Scientist: The target is a DUF4326 domain-containing protein from an Anaerolineales bacterium: MMMEVMMIEITSVRGMRANTAKVGDARLVYVGRACAGWTGSVLGNPFRAVANKPGATLPKYRRWLWQEMNKRGEVWLKVLEIVKLVEGGEKVVLGCWCNESSCCHASVVRSAVLWVLGE

The starting nanobody, numbered sequentially along its chain, is: QVQLQESGGGLVQAGGSLRLSCAASGSINSIFYAGWYRQAPGKQRELVAHSVGERRIQYADSVKGRFTISRDNAKNTVYLQMNSLKPEDTAVYYCNANFDESTTSLSNYWGQGTQVTVSS

Predicted complex (target, then binder):
């Protein structure tokens, strides 16, 4: 079976205690910038949001993420840490601030993790 | 520190075979990720094949069916068997590996590269 469903969900961290480590039985991995007591991630979106245009930075973020991953530096290592959790069978939830997961850079992170896993 | 050393490159005629090795030395935990990359002059480095854990293997479309990545964990060595070589496979081949350091962290290492030249 080449199509294995990996449980990588995305949620908003709004209202959570800063640096919450789990949501239910899932490991929460924060992927946003340093904000509201949360320790920032190297996966945080470096591009400023565009007012009233949710998701407008995603194409630029996608290009940036793949370029950084190809460098095999800190960004690559952070993606691989998520890959390791998923490959090891853990449920993972990516945490960010967006109300819609499809408009969040976390969706690009999820795609990168799935790509490394061959999904 | 860990050091990766590639070997097995060289000159080969089109249709021939080569086997690249990437041996890790130093204080090493287990290999989590291993990848072979190549870079031809004037081109960007590209993924050829990678292995995640022991079972998840991917190949670039241009090498599927011709190349096989494998490991020998007892020797901390990663291999790339290259069959049916074509002139467009000519490149410097690099090994990239990430080793477990803990349950949630990894280390990252590159080899120095080995030249593969495929004559027509």

Colleague: All structures and binding outcomes here are computer predictions, not measurements.

Scientist: In the first trial, do lysine in place of Arg56 and phenylalanine in place of Asn108 weaken the binder?

Colleague: Yes, predicted binding is far weaker. Arg56 touches the target's Leu117, hydrogen-bonds to its backbone and forms a salt bridge with Glu119, while Asn108 bonds to the backbone of target Arg72. The variant has no reliable placement, so neither mutation can be singled out.

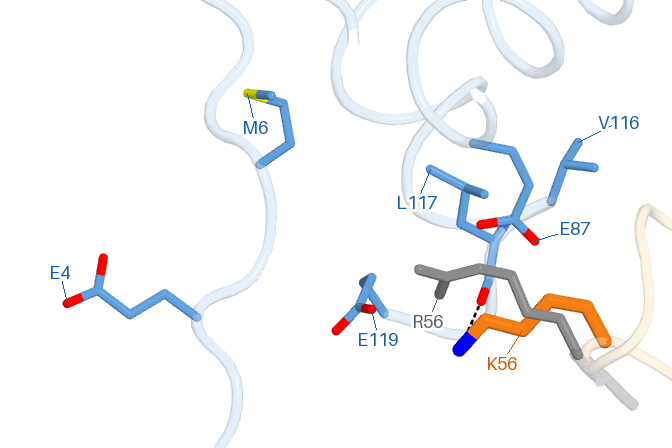
Lysine in place of Arg56, with the old side chain gray, the new one orange and target residues, including Leu117 and Glu119, blue. In every panel, a dashed line is a polar contact in that particular model; the description keeps to bonds found in a majority of the models.

Scientist: With glutamine in place of Phe32 and lysine in place of Gly53, should we expect improvement?

Colleague: No, expect a steep decline. Phe32 rests against the target's Val83, Lys84 and Glu87, and Gly53 only grazes that glutamate. Where the variant sits is uncertain, leaving no new contacts to interpret.

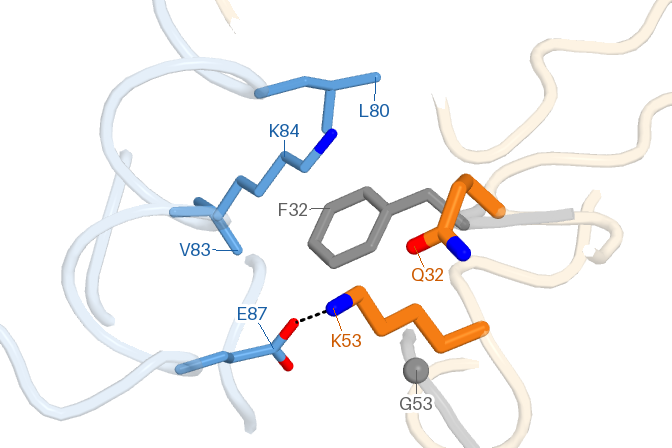
Glutamine in place of Phe32 and lysine in place of Gly53, near target Val83, Lys84 and Glu87.

Scientist: What's the effect of glutamine in place of Phe32 with threonine in place of Ser107?

Colleague: About neutral, as modelled, so the starting sequence remains the working design. Gln32 keeps only the contact with target Lys84, and neither residue at binder position 107 steadily touches the target. Glutamine seems tolerable, which casts suspicion on Lys53 in the previous trial.

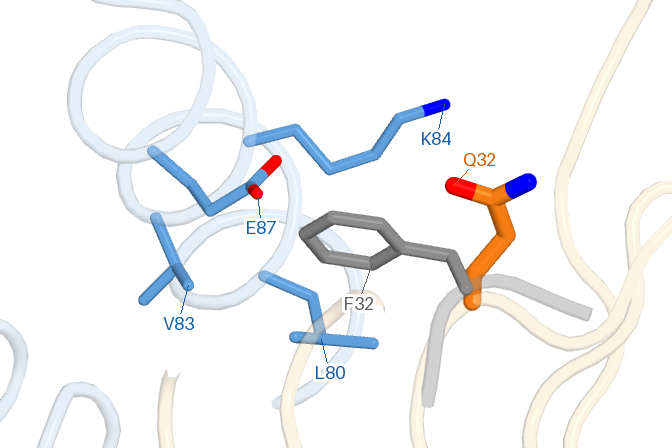
Glutamine in place of Phe32, near target Val83, Lys84 and Glu87.

Scientist: Should a variant with lysine in place of Val52 and glutamate in place of Asp100 bind worse?

Colleague: Yes, it is predicted to be worse. Lys52 trades valine's packing against target Val116 for a salt bridge with Glu87, and Glu100 preserves the bridge to target Lys84. The binder's Leu47 and His50 lose contacts around target Trp115 and Val116, which may outweigh the new charge pair.

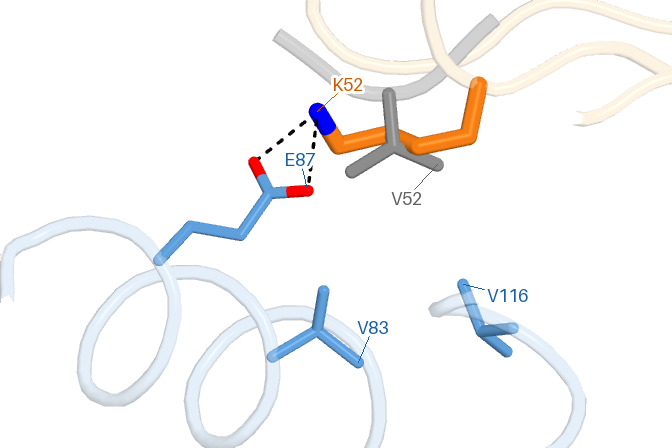
Lysine in place of Val52, near target Val83, Glu87 and Val116.

Scientist: Is binding tighter with serine in place of Phe32 and lysine in place of Gln58?

Colleague: Yes, computed binding is tighter, and this becomes the working design. Ser32 touches only target Lys84, giving up Val83 and Glu87. Lys58 loses glutamine's hydrogen bond to the backbone of target Trp115 but lies against that residue, still touching Gly118. Lysine's long chain may suit the tryptophan, though the mutations aren't separated.

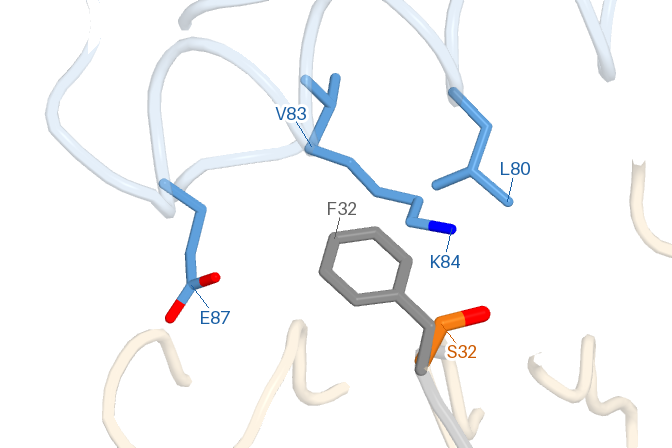
Serine in place of Phe32, near target Val83, Lys84 and Glu87.

Scientist: Do phenylalanine in place of Ser32 and serine in place of Gly53 weaken that design?

Colleague: No, they strengthen predicted binding, and both join Lys58 in the working design. The restored ring reaches target Val83 as well as Lys84. Ser53 hydrogen-bonds to target Glu87, which glycine hardly reached, and the binder's Arg56 gains a salt bridge there too. Either mutation, or both, could be responsible.

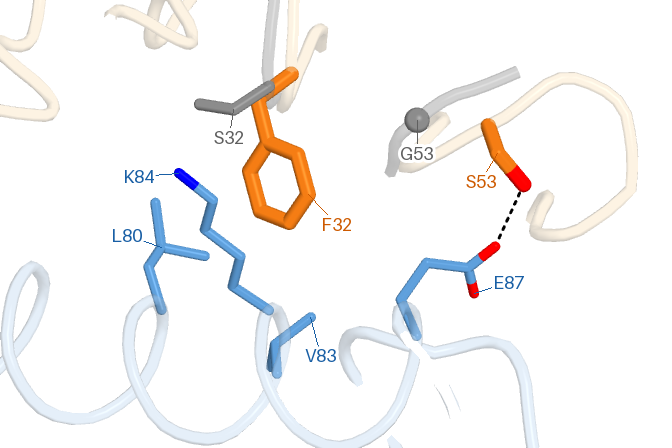
Phenylalanine in place of Ser32 and serine in place of Gly53, near target Val83, Lys84 and Glu87.

Scientist: Should we expect a gain from glycine in place of Ser53 and phenylalanine in place of Asn98?

Colleague: No, expect a large loss. Glycine gives up the bond to target Glu87. Phe98 lies against the target's Trp76, Leu77 and Leu80 but cannot make asparagine's hydrogen bond to Trp76, and the binder's Asn96 loses its bond to target Arg72. Added hydrophobic contact apparently doesn't replace these polar links.

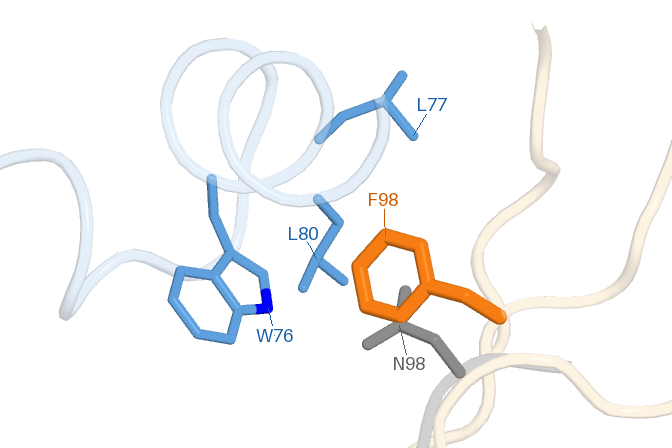
Phenylalanine in place of Asn98, near target Trp76, Leu77 and Leu80.

Scientist: What's the effect of isoleucine in place of Tyr33 and tyrosine in place of Asn108?

Colleague: Strongly negative, by prediction. Tyr33 spans the target's Trp76, Leu80 and Val116, and Asn108 leans on target Arg72. Isoleucine may be too short for that hydrophobic patch, or Tyr108 too bulky, but there is no dependable structure to decide.

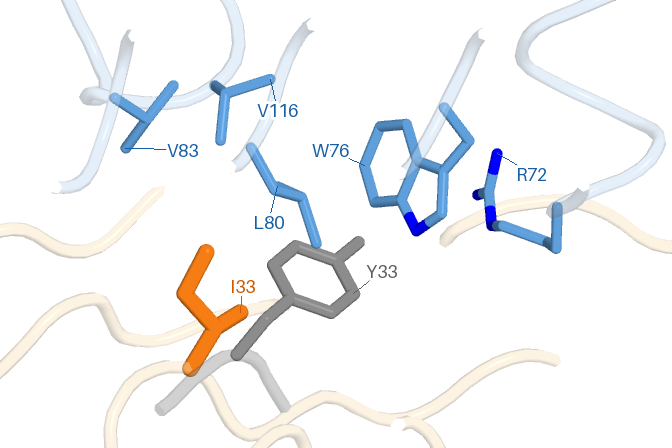
Isoleucine in place of Tyr33, near target Trp76, Leu80 and Val116.

Scientist: Should serine in place of Asn29 with histidine in place of Asn98 make binding worse?

Colleague: Yes, far worse is the expectation. Binder position 29 makes no lasting contact either way, and His98 keeps asparagine's bond to target Trp76 and contact with Leu80, so these contacts don't explain it. The binder's Tyr33 and Val52 both lose target Val116, perhaps because the larger ring shifts the fit.

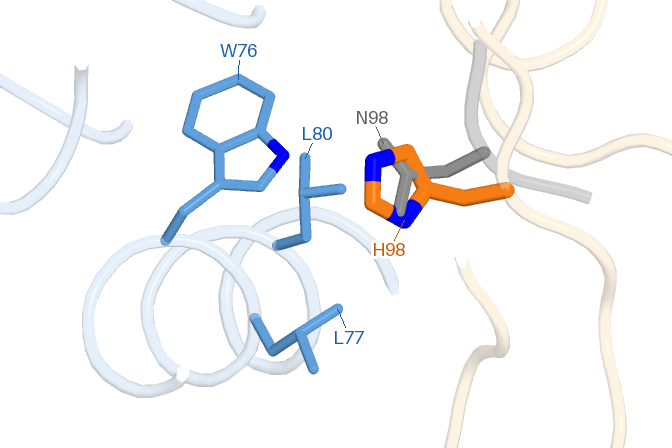
Histidine in place of Asn98, near target Trp76, Leu77 and Leu80.

Scientist: Does a variant with isoleucine in place of Val52 and glutamate in place of Asn98 bind more tightly?

Colleague: No, modelled binding is much weaker. Ile52 keeps target Val83 and Val116 and adds Glu87, while Glu98 retains asparagine's contacts. A charge beside target Trp76 and Leu80 may be costly to strip of water, and binder Asn96 again loses its bond to target Arg72.

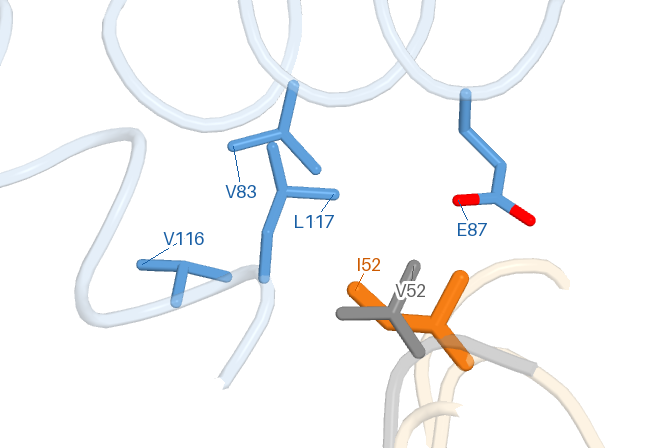
Isoleucine in place of Val52, near target Val83, Glu87 and Val116.

Scientist: Do glutamate in place of Tyr33 and phenylalanine in place of Leu106 make a weaker binder?

Colleague: Yes, far weaker in the prediction. Glu33 still meets target Trp76 and Leu80 but misses Val116, and its charge probably suits that greasy surface poorly. Phe106 extends leucine's contact with target Leu80 to Glu81 and Lys84 without rescuing the pair.

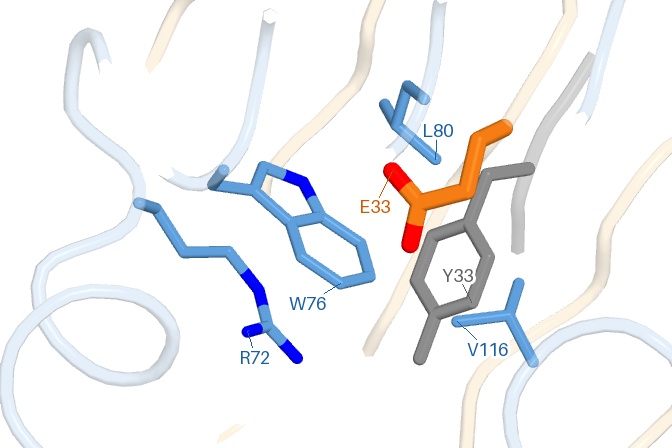
Glutamate in place of Tyr33, near target Trp76, Leu80 and Val116.

Scientist: Would glutamine in place of Tyr33 and methionine in place of Leu106 improve it?

Colleague: No, expect another sharp drop. Gln33 likewise keeps target Trp76 and Leu80 without Val116, while Met106 keeps target Leu80 and adds Lys84. Glutamine is neutral, so the shared problem may be losing the broad aromatic ring.

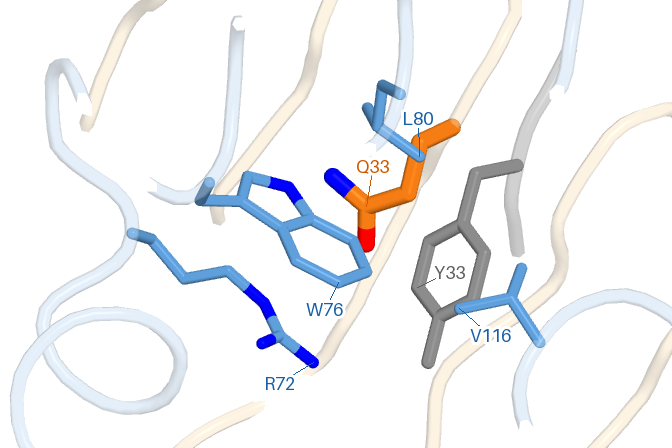
Glutamine in place of Tyr33, near target Trp76, Leu80 and Val116.

Scientist: What's the effect of tyrosine in place of Lys58 and proline in place of Thr104?

Colleague: The computed effect is roughly neutral, and neither is kept. Tyrosine lies against target Trp115 as lysine does, suggesting that packing matters more than charge there. Binder position 104 has no stable contact before or after.

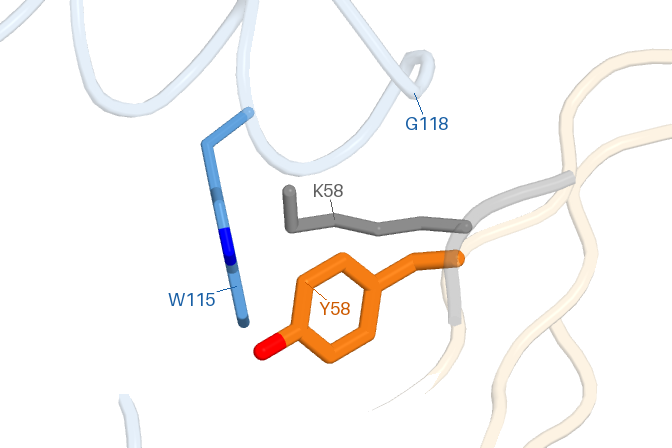
Tyrosine in place of Lys58, near target Trp115 and Gly118.

Scientist: Should tyrosine in place of Lys58 with valine in place of Leu106 fare worse than the working design?

Colleague: Yes, predicted binding is worse. Tyr58 keeps target Trp115, and Val106 keeps target Leu80. Since tyrosine seems tolerated in the previous trial, valine is the likelier cause, perhaps because its shorter chain fits less snugly.

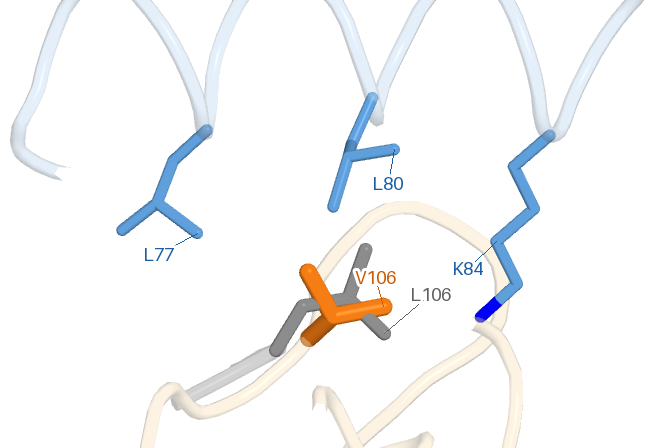
Valine in place of Leu106, near target Leu77, Leu80 and Lys84.

Scientist: Is binding tighter with arginine in place of Tyr33 and tryptophan in place of Ser53?

Colleague: No, it is computed to be far weaker, with no trustworthy binding arrangement. Arginine would bring charge to the hydrophobic patch that tyrosine covers, and tryptophan would put bulk where a small hydroxyl bonds to target Glu87. Either could be disruptive.

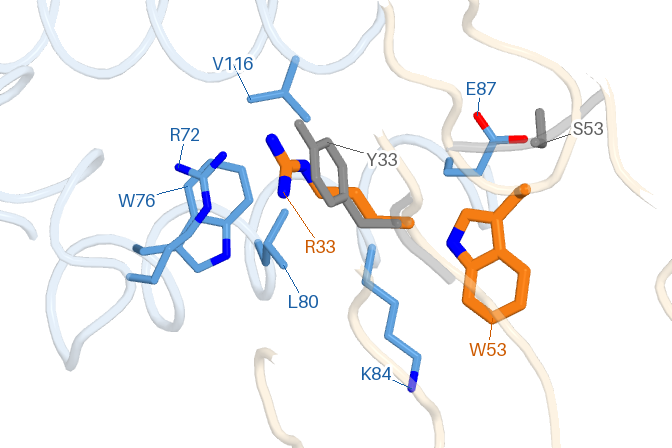
Arginine in place of Tyr33 and tryptophan in place of Ser53, overlaid on the working design's pose near target Trp76, Leu80 and Glu87.

Scientist: Do arginine in place of Ile57 and aspartate in place of Asn108 weaken binding?

Colleague: Yes, as modelled. Ile57 only brushes target Gly118, and Arg57 finds no steady partner. Asp108 touches target Arg72 as asparagine does, with no salt bridge despite the opposite charges. The binder's Val52 loses target Val83, but the cause remains unclear.

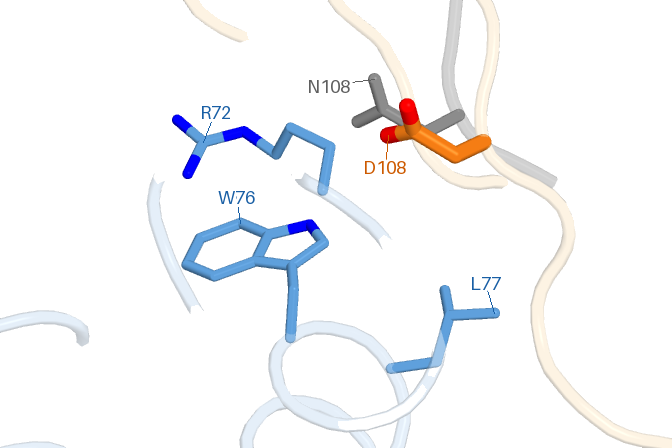
Aspartate in place of Asn108, near target Arg72, Trp76 and Leu77.

Scientist: Should glycine in place of Phe32 and isoleucine in place of Tyr33 bring improvement?

Colleague: No, expect a large decline. The variant cannot be placed with confidence. It removes neighbouring rings that cover the target's Val83, Lys84, Trp76, Leu80 and Val116. Since smaller residues are tolerated at binder position 32, losing Tyr33 seems the likelier cause, though glycine may also loosen the loop.

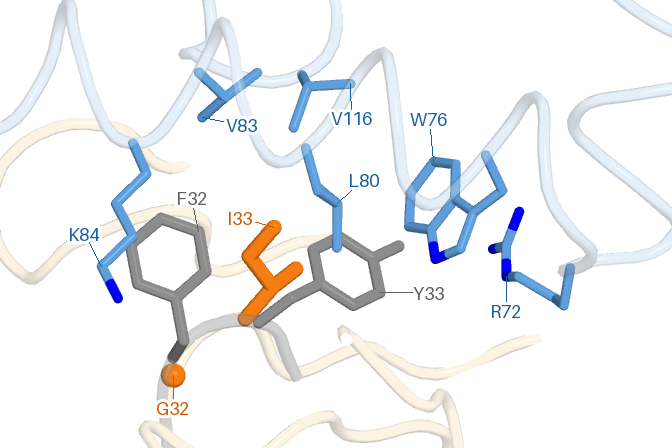
Glycine in place of Phe32 and isoleucine in place of Tyr33, overlaid on the working design's pose near target Trp76, Leu80 and Val83.

Scientist: What's the effect of aspartate in place of Arg55 and tyrosine in place of Lys58?

Colleague: Negative, in the prediction. Arg55 forms a salt bridge with target Glu87, whereas Asp55 carries the same charge as that glutamate and makes no steady contact. Tyr58 again keeps target Trp115, so the charge reversal probably explains the loss.

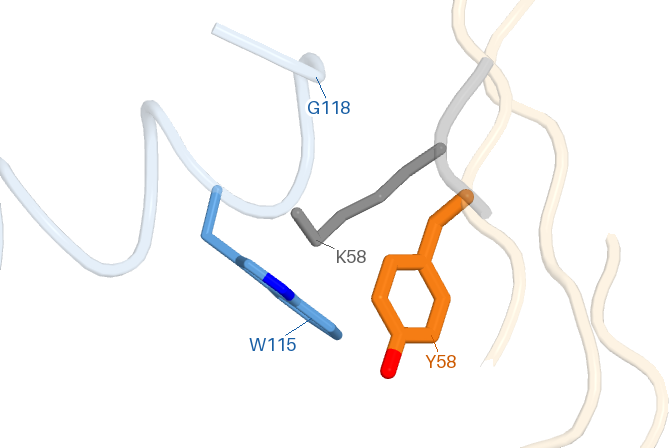
Tyrosine in place of Lys58, near target Trp115 and Gly118.

Scientist: Which design comes out best overall?

Colleague: The one with serine in place of Gly53 and lysine in place of Gln58, with Phe32 restored. Its interface is confidently modelled, and it is predicted to bind far better than the start: QVQLQESGGGLVQAGGSLRLSCAASGSINSIFYAGWYRQAPGKQRELVAHSVSERRIKYADSVKGRFTISRDNAKNTVYLQMNSLKPEDTAVYYCNANFDESTTSLSNYWGQGTQVTVSS

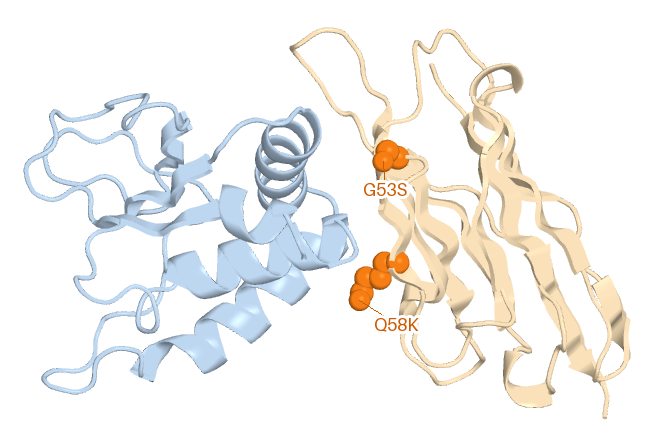
The final complex, with the target pale blue, the binder pale orange and its Ser53 and Lys58 side chains as orange spheres.

Scientist: So what does this target want from a binder?

Colleague: The predictions favor hydrophobic cover for its helices: aromatic Tyr33 across target Trp76, Leu80 and Val116, Val52 against target Val83 and Val116, and Leu106 on target Leu80. Beside these, they favor small, neutral Asn98 bonding to target Trp76. Binder position 32 is more forgiving, and position 58 accepts lysine or tyrosine against target Trp115.

Around that core, they favor polar partners for the target's charges: the binder's Ser53, Arg55 and Arg56 for Glu87, its Asp100 for Lys84, and its Tyr37 and Asn96 for Arg72.

They argue against replacing the binder's Tyr33 or Asn98, putting bulk at 53, shortening Leu106 or reversing the charge at 55. Because the mutations come in pairs, each of these preferences is an inference.